The starting design is a 120-residue nanobody modelled against the helices of a spore coat protein from Eubacteriales. Its three CDR loops and several framework residues share the interface. None of these binders has been made or assayed, and every structure and binding effect described here is a prediction.

Target sequence: MQQMQQNNQPIQQGQAMLTSKNLTILEDMLNYESLNYKKLDMYAQNCNDPQLKDICNKAAQLHKQHFNMLFNYLNSHNKPAQQQ

Starting nanobody: QVKLQQSGGGLVQPGGSLRLSCAASESISGYYIMGWYRQAPGNQRELVATITSSGGTDYADSVKGRFTISRDNAKNTVYLQMNNLEPGDTAVYYCNLEVFRPSGSVDDYWGQGTQVTVSS

Predicted starting complex, target first:
Amino acid sequence: MQQMQQNNQPIQQGQAMLTSKNLTILEDMLNYESLNYKKLDMYAQNCNDPQLKDICNKAAQLHKQHFNMLFNYLNSHNKPAQQQ
Amino acid sequence: QVKLQQSGGGLVQPGGSLRLSCAASESISGYYIMGWYRQAPGNQRELVATITSSGGTDYADSVKGRFTISRDNAKNTVYLQMNNLEPGDTAVYYCNLEVFRPSGSVDDYWGQGTQVTVSS
């Protein structure tokens, strides 16, 4: 019997490592971060107060960073990114 | 290059309905958020409704219960069903697609805009 599931397996890491519950949580978090990035970017564009505009821009970048962390986690536990 | 082709829109009476469509020129690989902004003359652009690649939706409070965003993945198309339209919904509606690339960048695409006018 091959030990392909344990050692030296060329299979992408993370595939089938997520339970359906954990995947649902991760998708909710990705939706939250991407949406808040989009909203804060819009608020910054619409805001006339320079200090508040700066706060919105910085908050948007934090959501983008959090999104990237979660997205990298998903990719390491799932198939490679889709092609067009 | 991804191009967004919008359709729908027009003139409708208060209480009426319209359906906007936004078709991407190709399937989108990766995570994305797609939806509509609107802008009336003299006003700032407003985020109206969004749908993500995982199916999460969000709506502006002003349109909740009246507007529904949906997606047909086979056609690379997102729809905005607008019911119970009010004069305050009059605006140019812009389709937007944001794609989160593995590089960490976000690519941003806009449709050409379509006019919705609610008038008796």

Residues are numbered sequentially along each chain, without an antibody numbering scheme. The binder's Y31 lies against target L30, F67 and F71, while its F100 meets target S34, Y37 and F67. Binder I33, N96 and E98 gather around target K38, and binder D58 pairs with target K39. Framework Q44 and R45 hydrogen-bond to target N46. Each trial alters the best design so far, called the parent.

What happens when Y31D in CDR1 is combined with E98L in CDR3? The variant is far less likely to bind, by the model, which cannot place it reliably. Aspartate puts a charge where the ring covered target L30, F67 and F71, and leucine cannot keep the salt bridge to target K38. Either loss could be responsible.

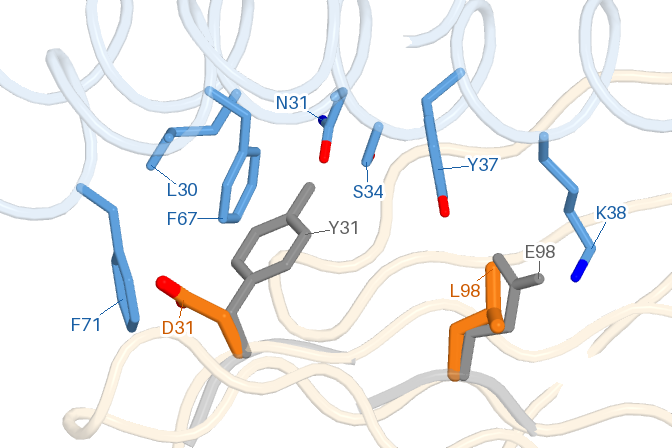
Y31D and E98L laid onto the parent's pose near target L30, K38, F67 and F71, with old side chains gray, new ones orange and target residues blue. In every panel, a dashed line is a polar contact in that particular model; the text follows the consensus of the predictions, so the two can differ.

How does the binder respond to G104A in CDR3? It is predicted to bind worse, and its pose becomes uncertain. The glycine only grazes target K64 and N68, so lost contacts explain little. The loop may need glycine's backbone freedom, or may lack room for a methyl group.

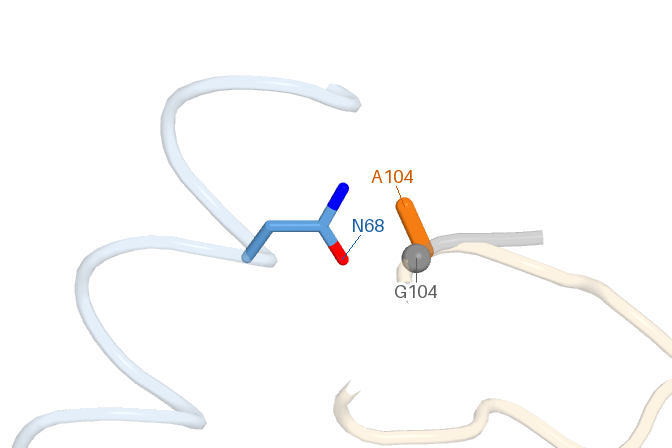
G104A beside target N68.

What does V106I do, further along CDR3? It is predicted to be tolerated, and the parent is kept. Both branched side chains rest against target Y37 and K64. Binder Y31 picks up a contact with target S34, but to no clear benefit.

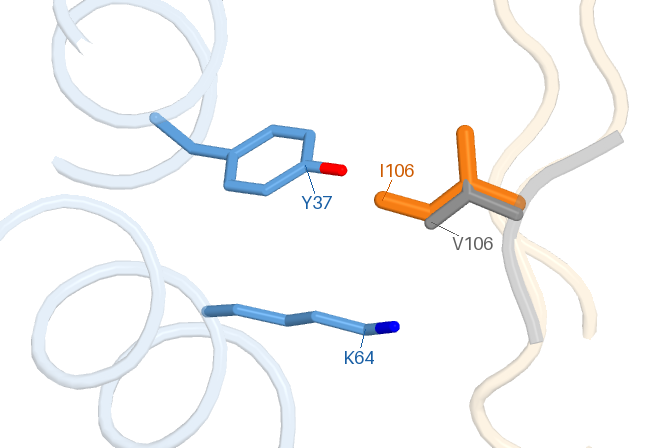
V106I with target Y37 and K64.

What follows from pairing S29R in CDR1 with G104F? The predicted effect is strongly negative, and no dependable pose emerges. Binder S29 had no lasting contact to lose. Since even alanine was unfavorable at 104, the phenyl ring is a reasonable suspect, although the arginine may contribute.

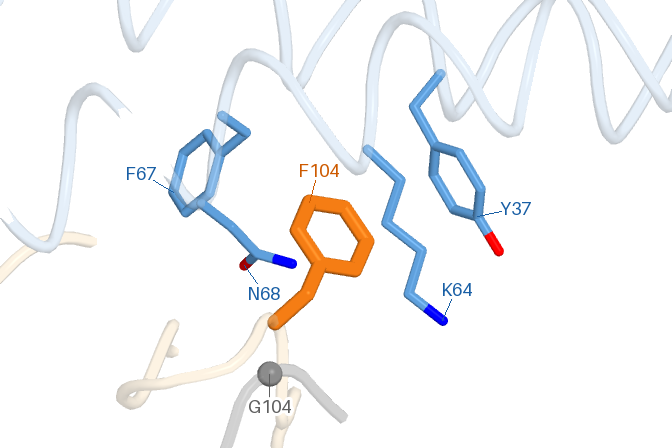
G104F among target Y37, K64, F67 and N68.

How do I33Y in CDR1 and E98D fare together? They are predicted to be very damaging, leaving the binder without a settled position. In the parent, I33 lies against target L35 and K38, and E98 forms a salt bridge with that same lysine. Tyrosine may crowd the spot, or the shorter aspartate may fall short of its partner.

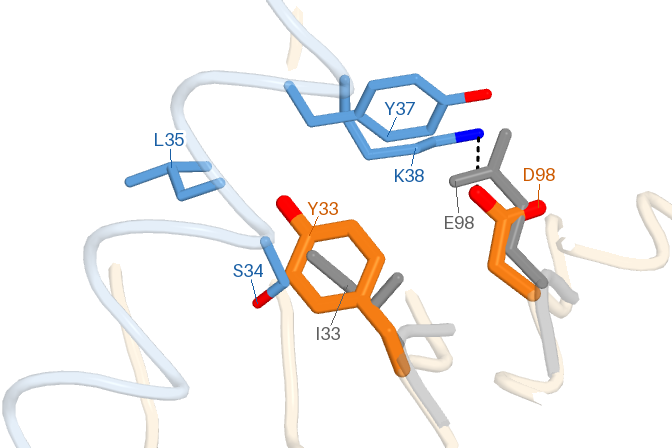
I33Y and E98D near target S34, L35, Y37 and K38.

What if G104F is accompanied by G30Y in CDR1? The variant is predicted to bind far worse and cannot be placed with confidence. Binder G30 makes no steady contact with the target. Replacing two glycines with rings could distort either loop, and G104F has now appeared in two unfavorable pairs without being tested alone.

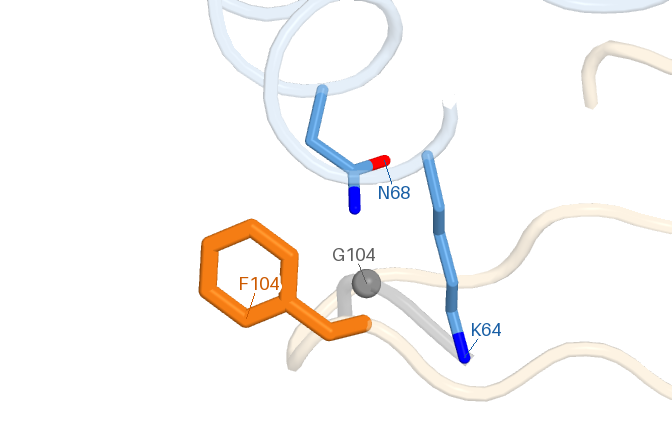
G104F next to target K64 and N68.

What is the effect of S54L in CDR2? The modelled interface improves greatly, and this variant becomes the parent. Serine hydrogen-bonded to target N31, whereas leucine settles against target E27 and L30, plausibly extending the nonpolar surface that binder Y31 already covers.

The pose also shifts. Binder Y31 and I33 gain contact with target S34, and T52 replaces I33 against target L35, while binder Y37 and T50 leave target K38. Some of the benefit may come from this reseating.

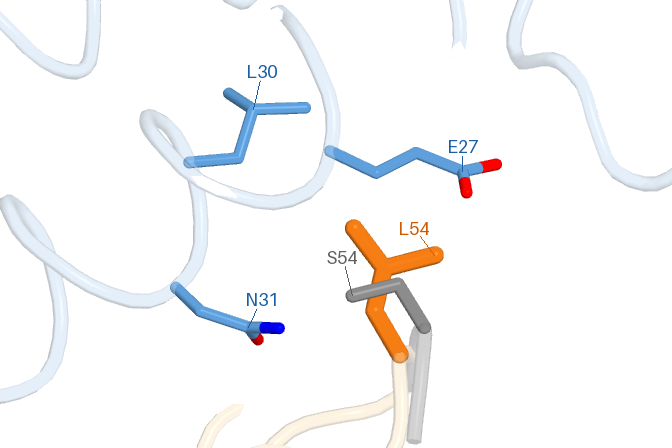
S54L with target E27, L30 and N31.

With L54 in place, what do Y31F and E98S bring? The pair is predicted to be advantageous, and both substitutions are carried forward. Phenylalanine keeps the ring's contacts with target L30, S34, F67 and F71 while giving up tyrosine's hydrogen bonds, which suggests that the ring matters more than the hydroxyl.

Serine at 98 loses glutamate's contacts with target Y37 and trades the salt bridge to target K38 for a hydrogen bond. CDR3 adjusts as well, with the G104 backbone now bonding to target N68. Neither substitution can be credited separately.

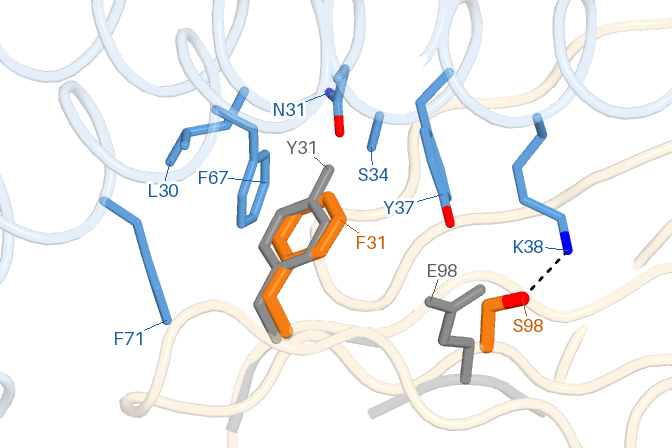
Y31F and E98S amid target L30, N31, S34, Y37, K38, F67 and F71.

What does F31P do to this parent? The modelled interface deteriorates sharply. Proline still touches target F67 and F71 but no longer reaches L30 or S34, and a few new contacts elsewhere do not compensate. Its small ring probably leaves the patch partly uncovered, and it may also constrain CDR1.

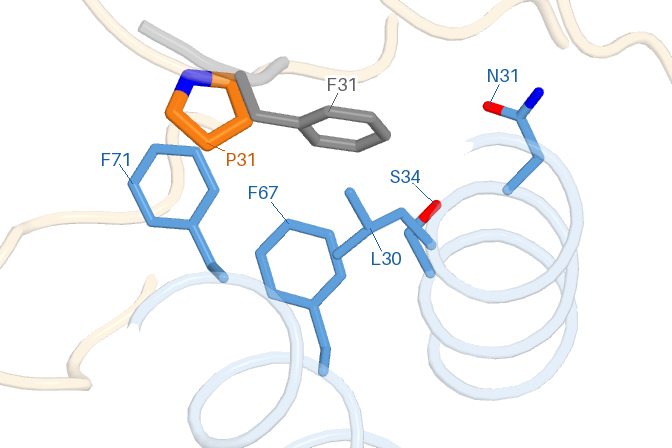
F31P facing target L30, S34, F67 and F71.

How does T52I in CDR2 combine with G104S? The variant is predicted to bind far worse. Isoleucine stays against target N31 but cannot supply threonine's hydrogen bond, and serine at 104 loses the backbone bond to target N68. Binder L54 also slips off target L30, and binder D108 comes close to the like-charged target D41. The damage cannot be assigned to one substitution.

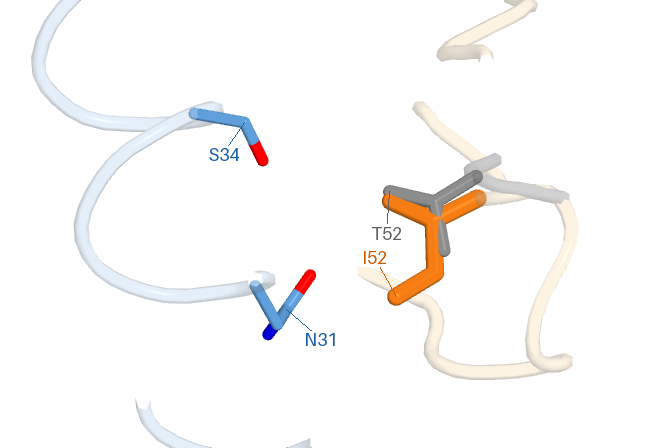
T52I beside target N31 and S34.

What difference does I33L make? By the model, the variant is about as likely to bind as the parent, which is retained. Leucine keeps the contacts with target L35 and K38 and also touches S34. The position seems to accept either aliphatic shape.

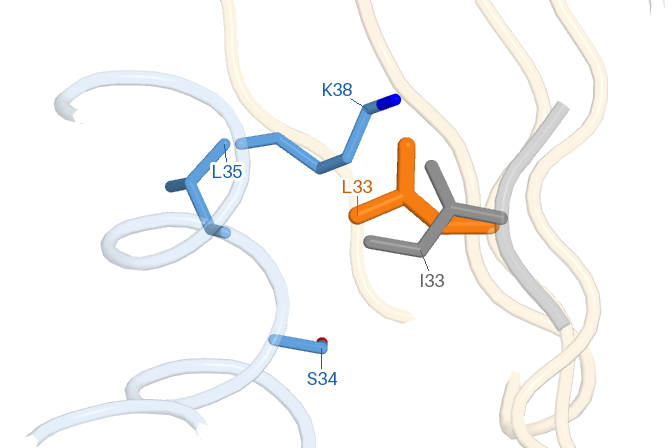
I33L against target S34, L35 and K38.

What results from F31L together with S98P? The predicted effect is severely negative, with no trustworthy pose. Leucine is hydrophobic but offers less surface than phenylalanine to target L30, F67 and F71. Proline removes the hydroxyl that bonded to target K38 and may disturb the base of CDR3. Either change could account for the result.

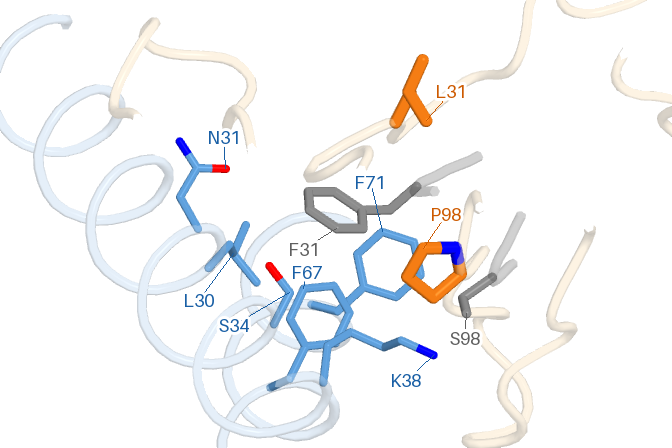
F31L and S98P near target L30, S34, K38, F67 and F71.

How do T50L in CDR2 and R101E in CDR3 perform? The variant is more likely to bind, by the model, and becomes the new parent. Threonine only brushed target L35, while leucine lies against both L35 and K38, whose long hydrocarbon stem suits a nonpolar neighbor.

Arginine at 101 had no steady partner, and the glutamate hydrogen-bonds to target N68 through its backbone. Binder P102 gains contact with target F71 and a backbone bond to N72, and binder T52 returns to target L35. Fuller packing at 50, a better seated CDR3, or both may explain the gain.

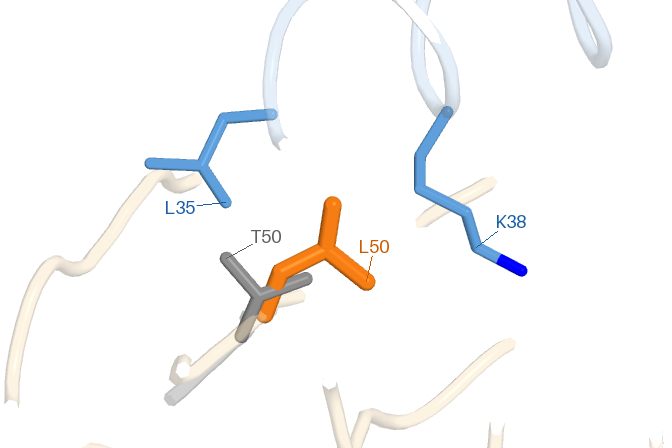
T50L with target L35 and K38.

What happens with F31R and the CDR2 substitution D58V? They are predicted to be highly damaging. Arginine keeps target F67 and F71 but loses L30 and S34, and brings a charge to a largely nonpolar patch. Valine still touches target L35 but gives up the salt bridge to K39. Binder P102 also loses its hold on target F71 and N72, so several losses coincide.

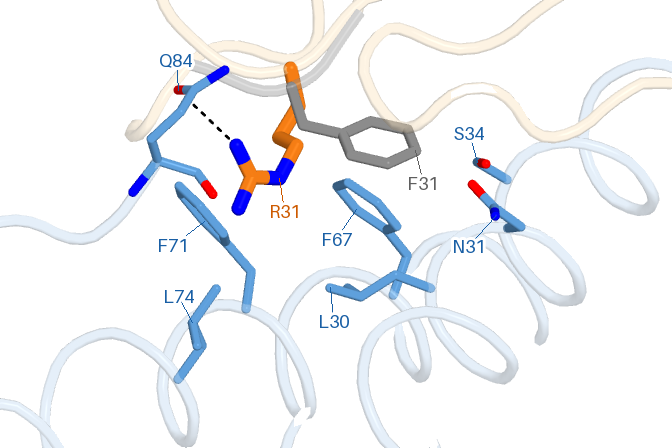
F31R near target L30, S34, F67 and F71.

What about S98I with P102S, both in CDR3? This variant is predicted to bind worse. Isoleucine touches target K38 without hydrogen-bonding to it, and that lysine also loses its contact with binder I33 and its salt bridge with binder D108. Serine at 102 only grazes target N72, where proline lay against F71 and made backbone bonds to N68 and N72. Proline's rigidity may have held that stretch in place, though its share of the effect is not isolated.

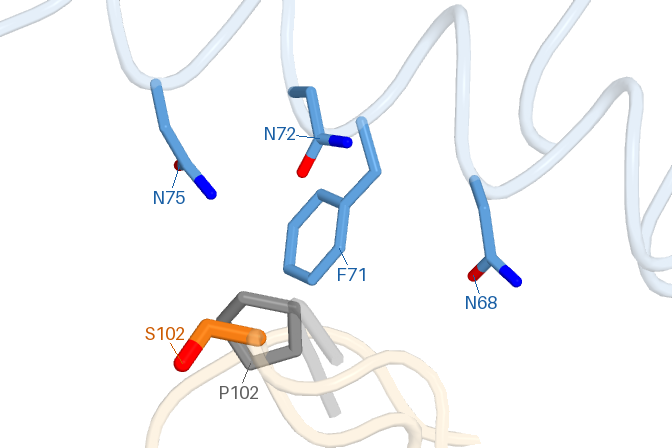
P102S near target N68, F71, N72 and N75.

How does the design respond to L54R with E101Y? The predicted effect is roughly neutral, so the parent stays. Arginine loses target L30 but keeps contact with E27 and adds a salt bridge to it, perhaps an even trade. Tyrosine at 101 retains the backbone bond to target N68, consistent with an interaction that needs no particular side chain.

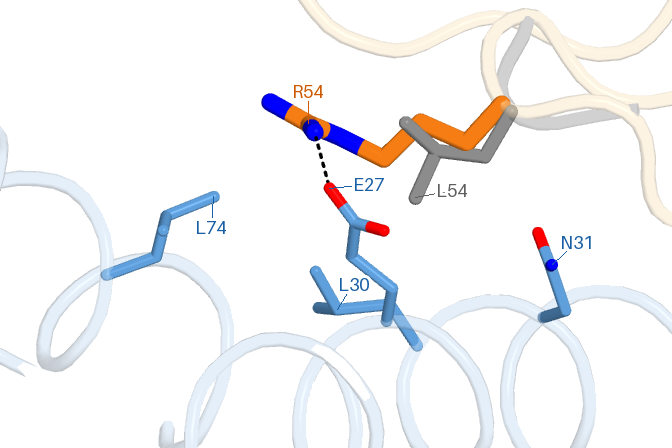
L54R with target E27, L30 and N31.

The best design overall carries Y31F, T50L, S54L, E98S and R101E. It is predicted to bind far better than the starting nanobody, and its interface is modelled with confidence.

Final nanobody: QVKLQQSGGGLVQPGGSLRLSCAASESISGFYIMGWYRQAPGNQRELVALITSLGGTDYADSVKGRFTISRDNAKNTVYLQMNNLEPGDTAVYYCNLSVFEPSGSVDDYWGQGTQVTVSS

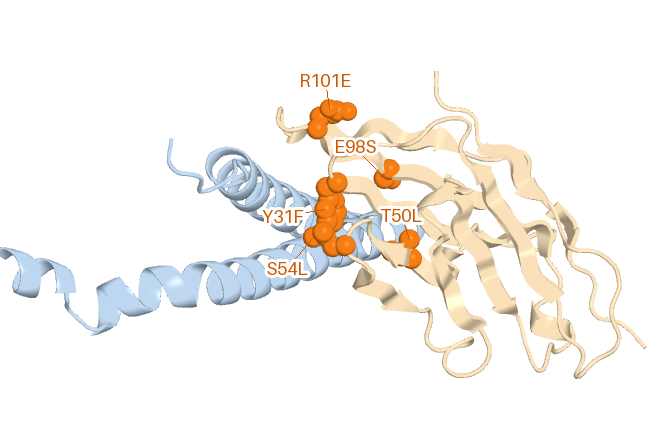
The whole final complex, with the target pale blue, the binder pale orange and the side chains that differ from the start as orange spheres.

The predictions favor a binder that covers the target's L30, F67 and F71 with an aromatic ring at position 31, supported by F100 against target Y37 and F67. They favor leucine at 54 against target E27 and L30, the only gain traced to a single substitution, although arginine may serve there too. Around target L35 and K38, they favor aliphatic side chains at 33 and 50, while 106 accepts valine or isoleucine.

The favored design also keeps polar partners for the target's polar groups: binder N96, S98 and D108 for K38, D58 for K39, T52 for N31, and framework Q44 and R45 for N46. Its CDR3 backbone bonds to target N68 and N72, with proline at 102 and glycine at 104. The clearest things to avoid are proline at 31 and even a small side chain at 104. On the weaker evidence of paired substitutions, the predictions also disfavor charged or aliphatic residues at 31, a bulky ring at 33, replacing P102, and nonpolar side chains at 52, 58 or 98.